Scientist: Which surface of the target does the binder cover?

Colleague: A mostly helical face of the molybdenum-pterin-binding protein MopA from Bacillota, with exposed aromatic and aliphatic side chains among charged ones.

Scientist: Here is the target sequence: MHQQSLQVKYKLWLEKDGIVIGAGLVKLLAKVAWFGSISQAARDMDMSYRNAWGKIKTAEKHCGVKLVLTQVGGELGGGTKLTPEAVELIARFYRLEQKVDEFVQNSFKEMFSGLDKPLK

And the starting design, an 89-residue minibinder: MEKKEVLKYLKEFLKLIISGNIKELKKLKRKYRKNEEFNKEMKKIFSSFGEDGIDKFFQIIVVVEFLRDEEAIKFVRKILEKLEELEKE

The predicted pose of the binder on its target:
Amino acid sequence: MHQQSLQVKYKLWLEKDGIVIGAGLVKLLAKVAWFGSISQAARDMDMSYRNAWGKIKTAEKHCGVKLVLTQVGGELGGGTKLTPEAVELIARFYRLEQKVDEFVQNSFKEMFSGLDKPLK
Amino acid sequence: MEKKEVLKYLKEFLKLIISGNIKELKKLKRKYRKNEEFNKEMKKIFSSFGEDGIDKFFQIIVVVEFLRDEEAIKFVRKILEKLEELEKE
Repeated sequence: MHQQSLQVKYKLWLEKDGIVIGAGLVKLLAKVAWFGSISQAARDMDMSYRNAWGKIKTAEKHCGVKLVLTQVGGELGGGTKLTPEAVELIARFYRLEQKVDEFVQNSFKEMFSGLDKPLK
Repeated sequence: MEKKEVLKYLKEFLKLIISGNIKELKKLKRKYRKNEEFNKEMKKIFSSFGEDGIDKFFQIIVVVEFLRDEEAIKFVRKILEKLEELEKE
């Protein structure tokens, strides 16, 4: 049995009034932007349409902003686009992830180098 | 769609991101974003770069369409280099 080297894993999410805004919502929105369709984005994530719709609408309600819009021409060519607020959310979450990951990876490397030495 | 064709279009896509040609980027995205064979092969290509590659790519596309983020552009350049290496194999 092969084992990979020791790795650090973590999860990052935002919370407002008990509502989670995490990587799953951000991934869903980014796929909605790519496909132009909540249904296709949900299928790509092995998620039901109802679940995907619900996650988006719950976030909208608790943040007080729209994240997706159905555009008139979009009914023929995809139907759904992101709002500027959703784009900003994705961009801010991306930047936060990059900063957190850099810190976590560097700290892990520093704290777990020399595992043959016991901590005191 | 064959891997070679997908690689060619992905390279063009990344070059448009780097150059900031958002008009042509959106045009290319619209052409392929609902093509099942293209998306399936793109996922396979990105999986060879690591577990998170395709999801991060989707996030970066959103970011660069609306905000020229230098760190996102650096990531895109690294991906372009990897695609060019794959083409030579």

How do they fit together?

Colleague: The binder's fourth helix lies across target residues including Lys27, Lys31, Val87 and Tyr94, while several binder segments surround the target's Trp34. All structures here, and whether each change helps or hurts binding, are computed predictions that no measurement has confirmed. Each mutant is built on and compared with the reference, the best design so far.

Scientist: What does F58D do to the binder?

Colleague: It is predicted to diminish binding. In the fourth helix, Phe58 rests against the target's Ala30, Lys31 and Trp34. Aspartate keeps Ala30 and forms a salt bridge with Lys31, but loses Trp34. The charge pair apparently cannot repay the lost nonpolar contact.

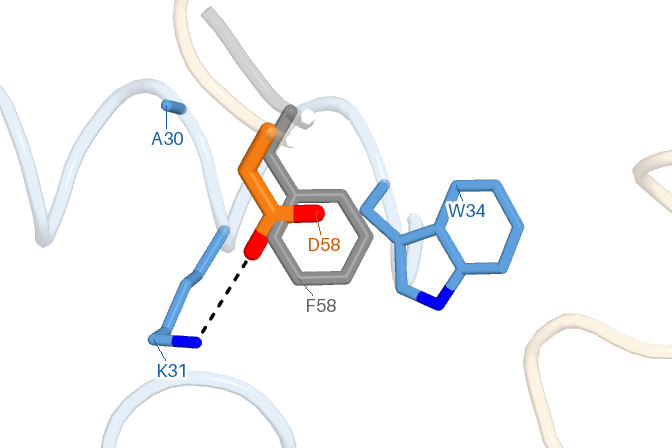
F58D beside target Ala30, Lys31 and Trp34, with the old side chain gray, the new one orange and target residues blue. These views use one predicted model apiece and draw its polar contacts as dashes; the text follows the consensus of the predictions, so the two can differ.

Scientist: And M42F, in the third helix?

Colleague: The modelled interface deteriorates. Met42 touches the target's Trp34, whereas phenylalanine finds no lasting contact, and binder Asn39 loses its hydrogen bond to Trp34. A flexible chain probably fits here better than a rigid ring.

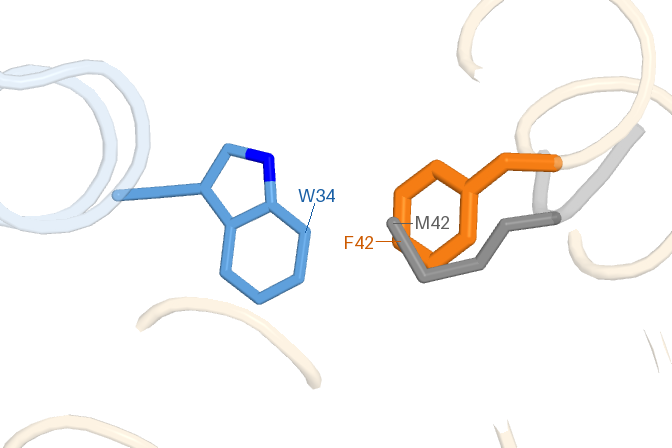
M42F beside target Trp34.

Scientist: What about D69S?

Colleague: That is computed to be unfavorable. Asp69, in a binder loop, pairs with the target's Arg95. Short, neutral serine makes no stable contact, so the lost salt bridge is the likely cost.

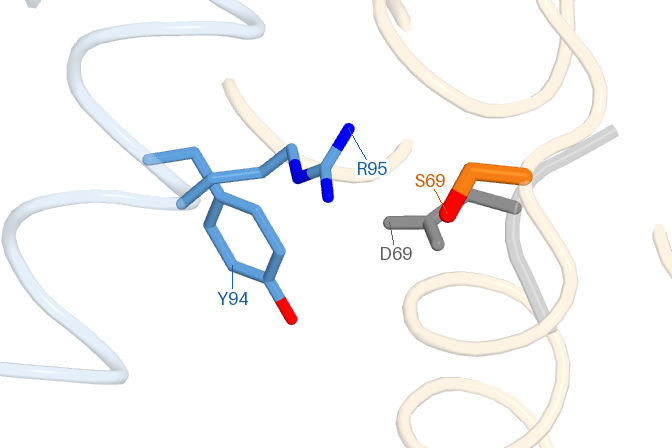
D69S near target Tyr94 and Arg95.

Scientist: Suppose R33L and D55Y come together?

Colleague: The mutant is far inferior by the score. Binder loop residue 33 keeps the target's Trp34 but loses Phe35. In the fourth helix, Asp55 forms salt bridges with target Lys27 and Lys31, which tyrosine merely leans against. I suspect the missing charge, though this pair cannot separate the effects.

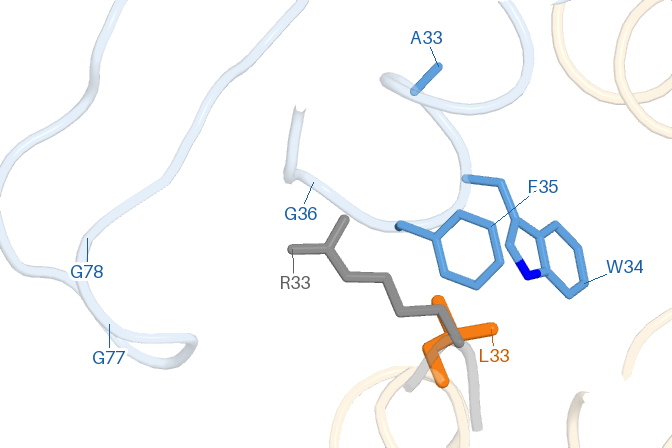
R33L near target Ala33, Trp34 and Phe35.

Scientist: And F38Y with D55E?

Colleague: Together they are predicted to diminish binding. In the binder's third helix, Tyr38 meets target Trp34, which phenylalanine only grazes. Glu55 keeps the salt bridge to target Lys31 but loses the one to Lys27. Its extra length may suit the two lysines poorly, although either substitution could be responsible.

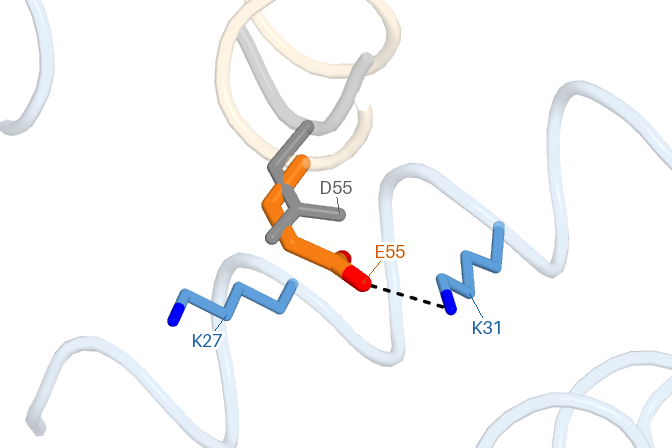
D55E beside target Lys27 and Lys31.

Scientist: How about R33A with G53A?

Colleague: The modelled interface improves, and this mutant becomes the reference. Binder Ala33 retains the target's Trp34 and gives up Phe35, while position 53 has no persistent target contact either way. Elsewhere, binder Ala72 gains Tyr94 and Phe58 loses Ala30. These contacts don't explain the gain. Alanine might steady the fourth helix better than glycine, but neither substitution is isolated.

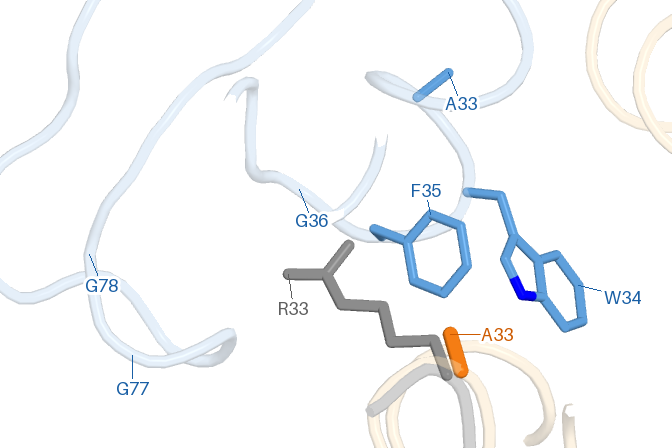
R33A near target Ala33, Trp34 and Phe35.

Scientist: With those carried forward, what do F58E and F66L do?

Colleague: They are computed to be unfavorable. Glu58 forms a salt bridge with target Lys31, but loses Trp34 and sits near the target's like-charged Asp44. Leu66, in the same helix, preserves phenylalanine's contact with target Val87. That points tentatively to the acid.

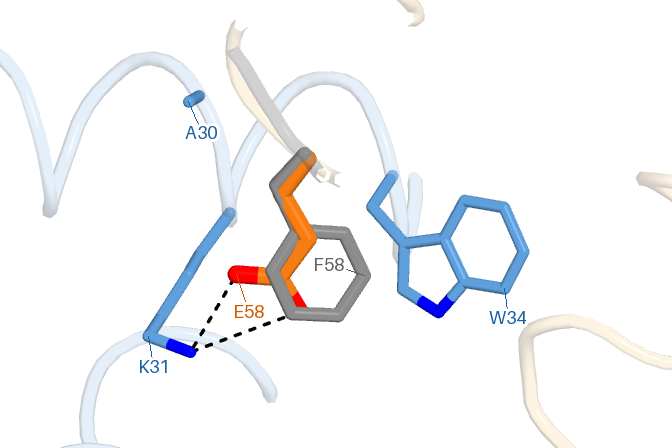
F58E beside target Ala30, Lys31 and Trp34.

Scientist: What of K34A with F38W?

Colleague: By the score, the mutant is inferior. Binder loop residue Lys34 only brushes target Phe35 and Gln40, and alanine holds neither. Trp38 makes fuller contact with the target's Trp34, while binder Ala72 loses Tyr94. Both mutants with a larger ring at 38 fare poorly, but each carries another substitution.

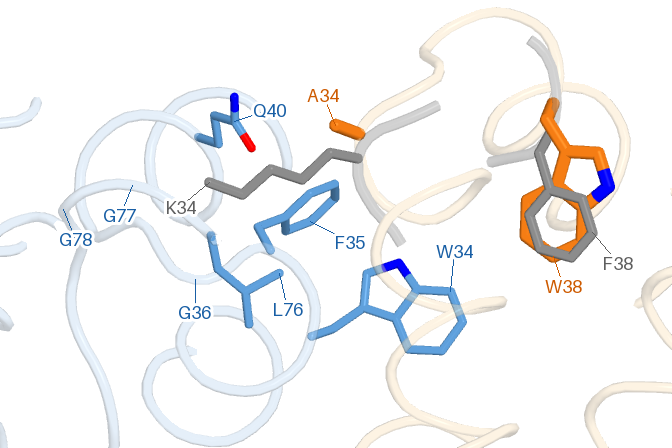
K34A and F38W near target Trp34, Phe35 and Gln40.

Scientist: And D55M alone?

Colleague: It is predicted to diminish binding sharply. Methionine still touches the target's Lys27, but both salt bridges vanish. This single substitution suggests that charge pairing matters much more here than packing does.

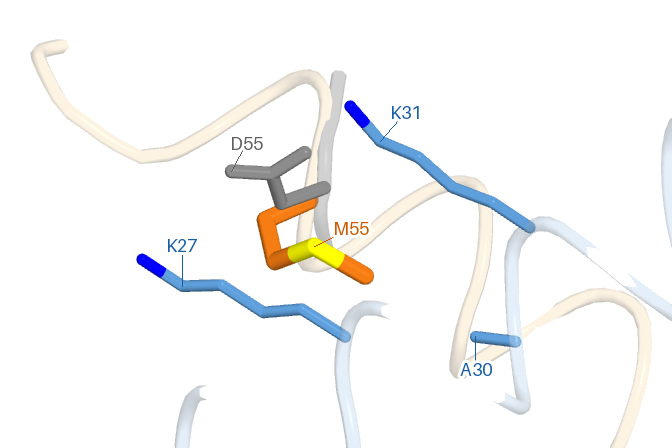
D55M beside target Lys27, Ala30 and Lys31.

Scientist: What happens with V63M?

Colleague: It is predicted to boost binding, and joins R33A and G53A in the reference. Both side chains contact the target's Ala91 and Tyr94 from the fourth helix, but the longer methionine may fill that space better. Binder Lys34 also gains Gln40 and Phe58 regains Ala30, while Ala72 loses Tyr94.

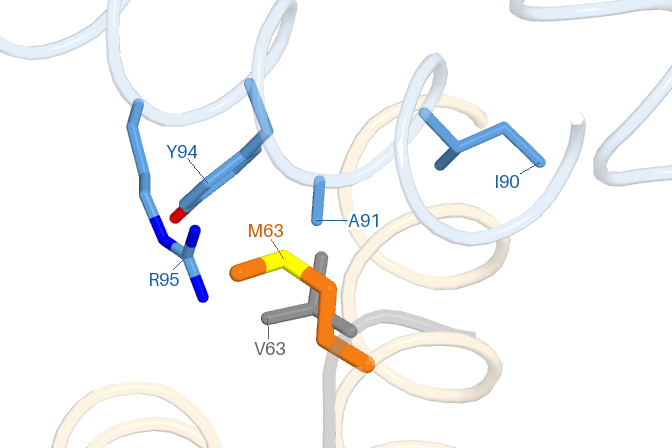
V63M beside target Ile90, Ala91, Tyr94 and Arg95.

Scientist: And I60R, in the same helix?

Colleague: The modelled interface deteriorates. Arginine touches the target's Tyr94 just as isoleucine does, so the contacts give no clear reason. Perhaps a charged group suits this spot less than a compact hydrocarbon.

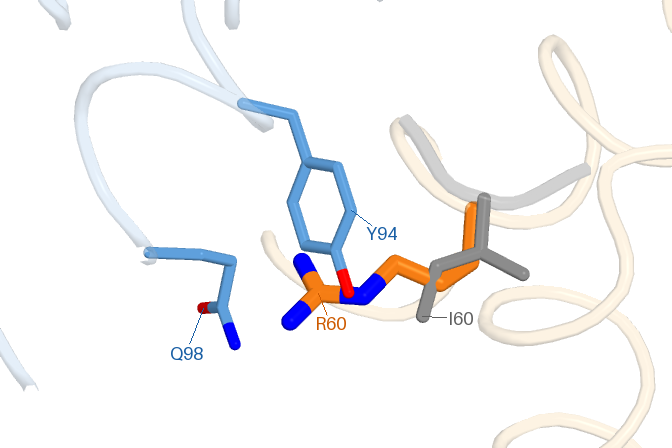
I60R near target Tyr94 and Gln98.

Scientist: How does N39T with M42R fare?

Colleague: It is inferior by the score. In the third helix, Thr39 loses asparagine's hydrogen bond to target Trp34 and only skims Phe35 and Asp44. Arg42 trades Trp34 for a salt bridge with Asp44. Binder Lys56 gains a salt bridge to Glu97, but Asp55 loses its bridge to Lys31. The new pairs seemingly cannot offset those losses.

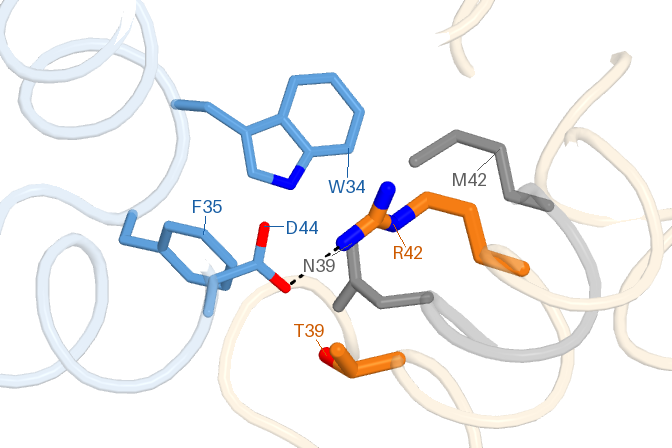
N39T and M42R near target Trp34, Phe35 and Asp44.

Scientist: What about F58D with R68G?

Colleague: The combination is computed to be unfavorable. Asp58 pairs with target Lys31 but gives up Ala30 and Trp34. Binder loop position 68 has no lasting target contact before or after. The result echoes F58D alone, though glycine may contribute.

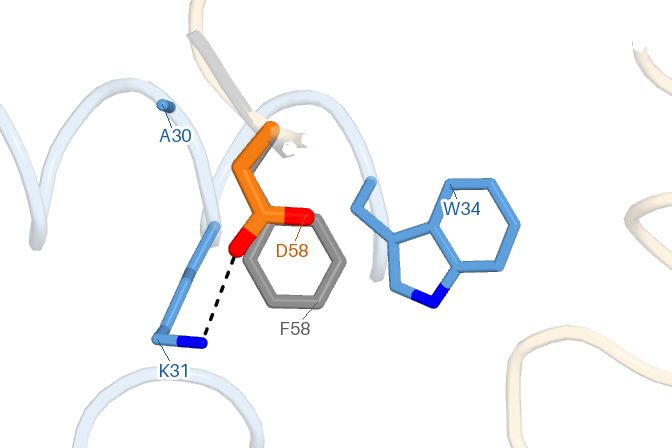
F58D beside target Ala30, Lys31 and Trp34.

Scientist: And I60L?

Colleague: The score is essentially unchanged, so the reference stays. Leucine keeps the contact with target Tyr94, which binder Lys56 now touches too. Either aliphatic shape seems acceptable.

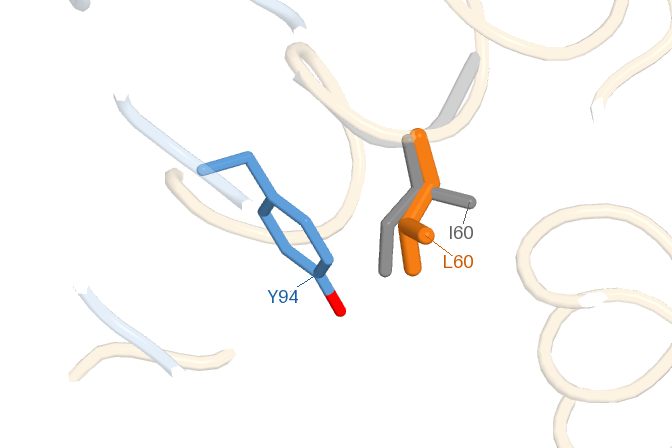
I60L beside target Tyr94.

Scientist: What do K34N and K43H do together?

Colleague: They are computed to be about neutral, and are not kept. Binder Asn34 retains target Gln40 and adds a hydrogen bond to the Phe35 backbone. In the third helix, His43 replaces lysine's salt bridge to target Asp44 with a hydrogen bond, and removes a like charge near Lys31. Binder Asn39 loses its bond to Trp34. Gains and losses may cancel.

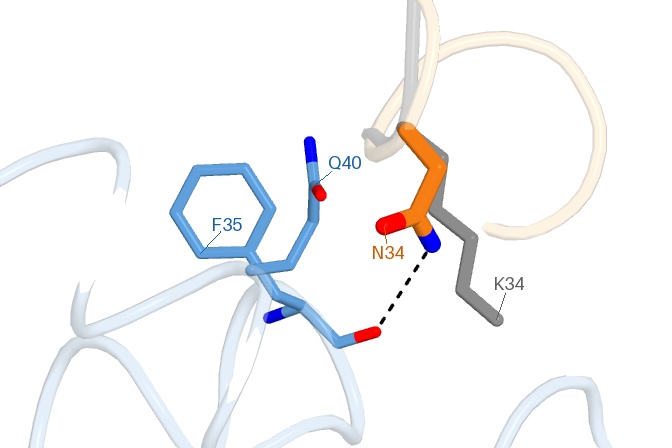
K34N beside target Phe35 and Gln40.

Scientist: And K43R with F58N?

Colleague: The modelled interface holds about level, leaving the reference in place. Arg43 keeps the salt bridge to target Asp44 without lysine's closeness to Lys31. Asn58 loses Trp34, but touches Ala30 and hydrogen-bonds to Lys31. So the ring is not indispensable: a neutral amide may be tolerated better than an acid, or Arg43 may compensate.

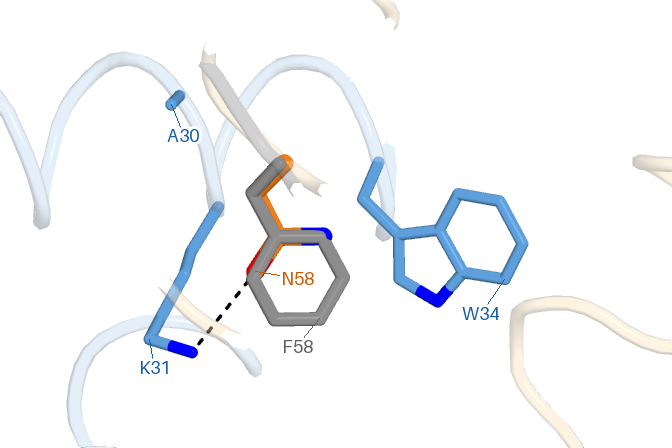
F58N beside target Ala30, Lys31 and Trp34.

Scientist: Which design is best overall?

Colleague: The one with R33A, G53A and V63M, which is superior to the start by the score and has a confidently predicted interface. Its sequence is: MEKKEVLKYLKEFLKLIISGNIKELKKLKRKYAKNEEFNKEMKKIFSSFGEDAIDKFFQIIVMVEFLRDEEAIKFVRKILEKLEELEKE

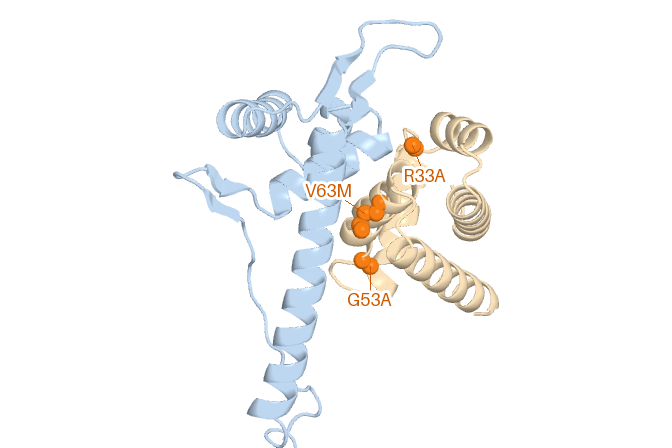
The final complex, with the target pale blue, the binder pale orange and side chains differing from the start as orange spheres.

Scientist: So what does this target want from a binder?

Colleague: The predictions favor aspartate at binder position 55, facing target Lys27 and Lys31, and at 69, facing Arg95. They favor nonpolar cover for the target's Trp34, supplied by binder Phe13, Met42 and Phe58, with Asn39 offering a hydrogen bond. Along the fourth helix, they favor methionine at 63 and isoleucine or leucine at 60 against target Tyr94, while binder Val62 and Phe66 cover the patch around Val87. Positions 34 and 43 appear to accept other polar side chains, and the alanines at 33 and 53 are supported only as a pair.

Above all, the predictions argue against removing the charge at 55. They also disfavor serine at 69, acids at 58, phenylalanine at 42 and arginine at 60. Every mutant that trades a contact with the target's Trp34 for a salt bridge is computed to be unfavorable.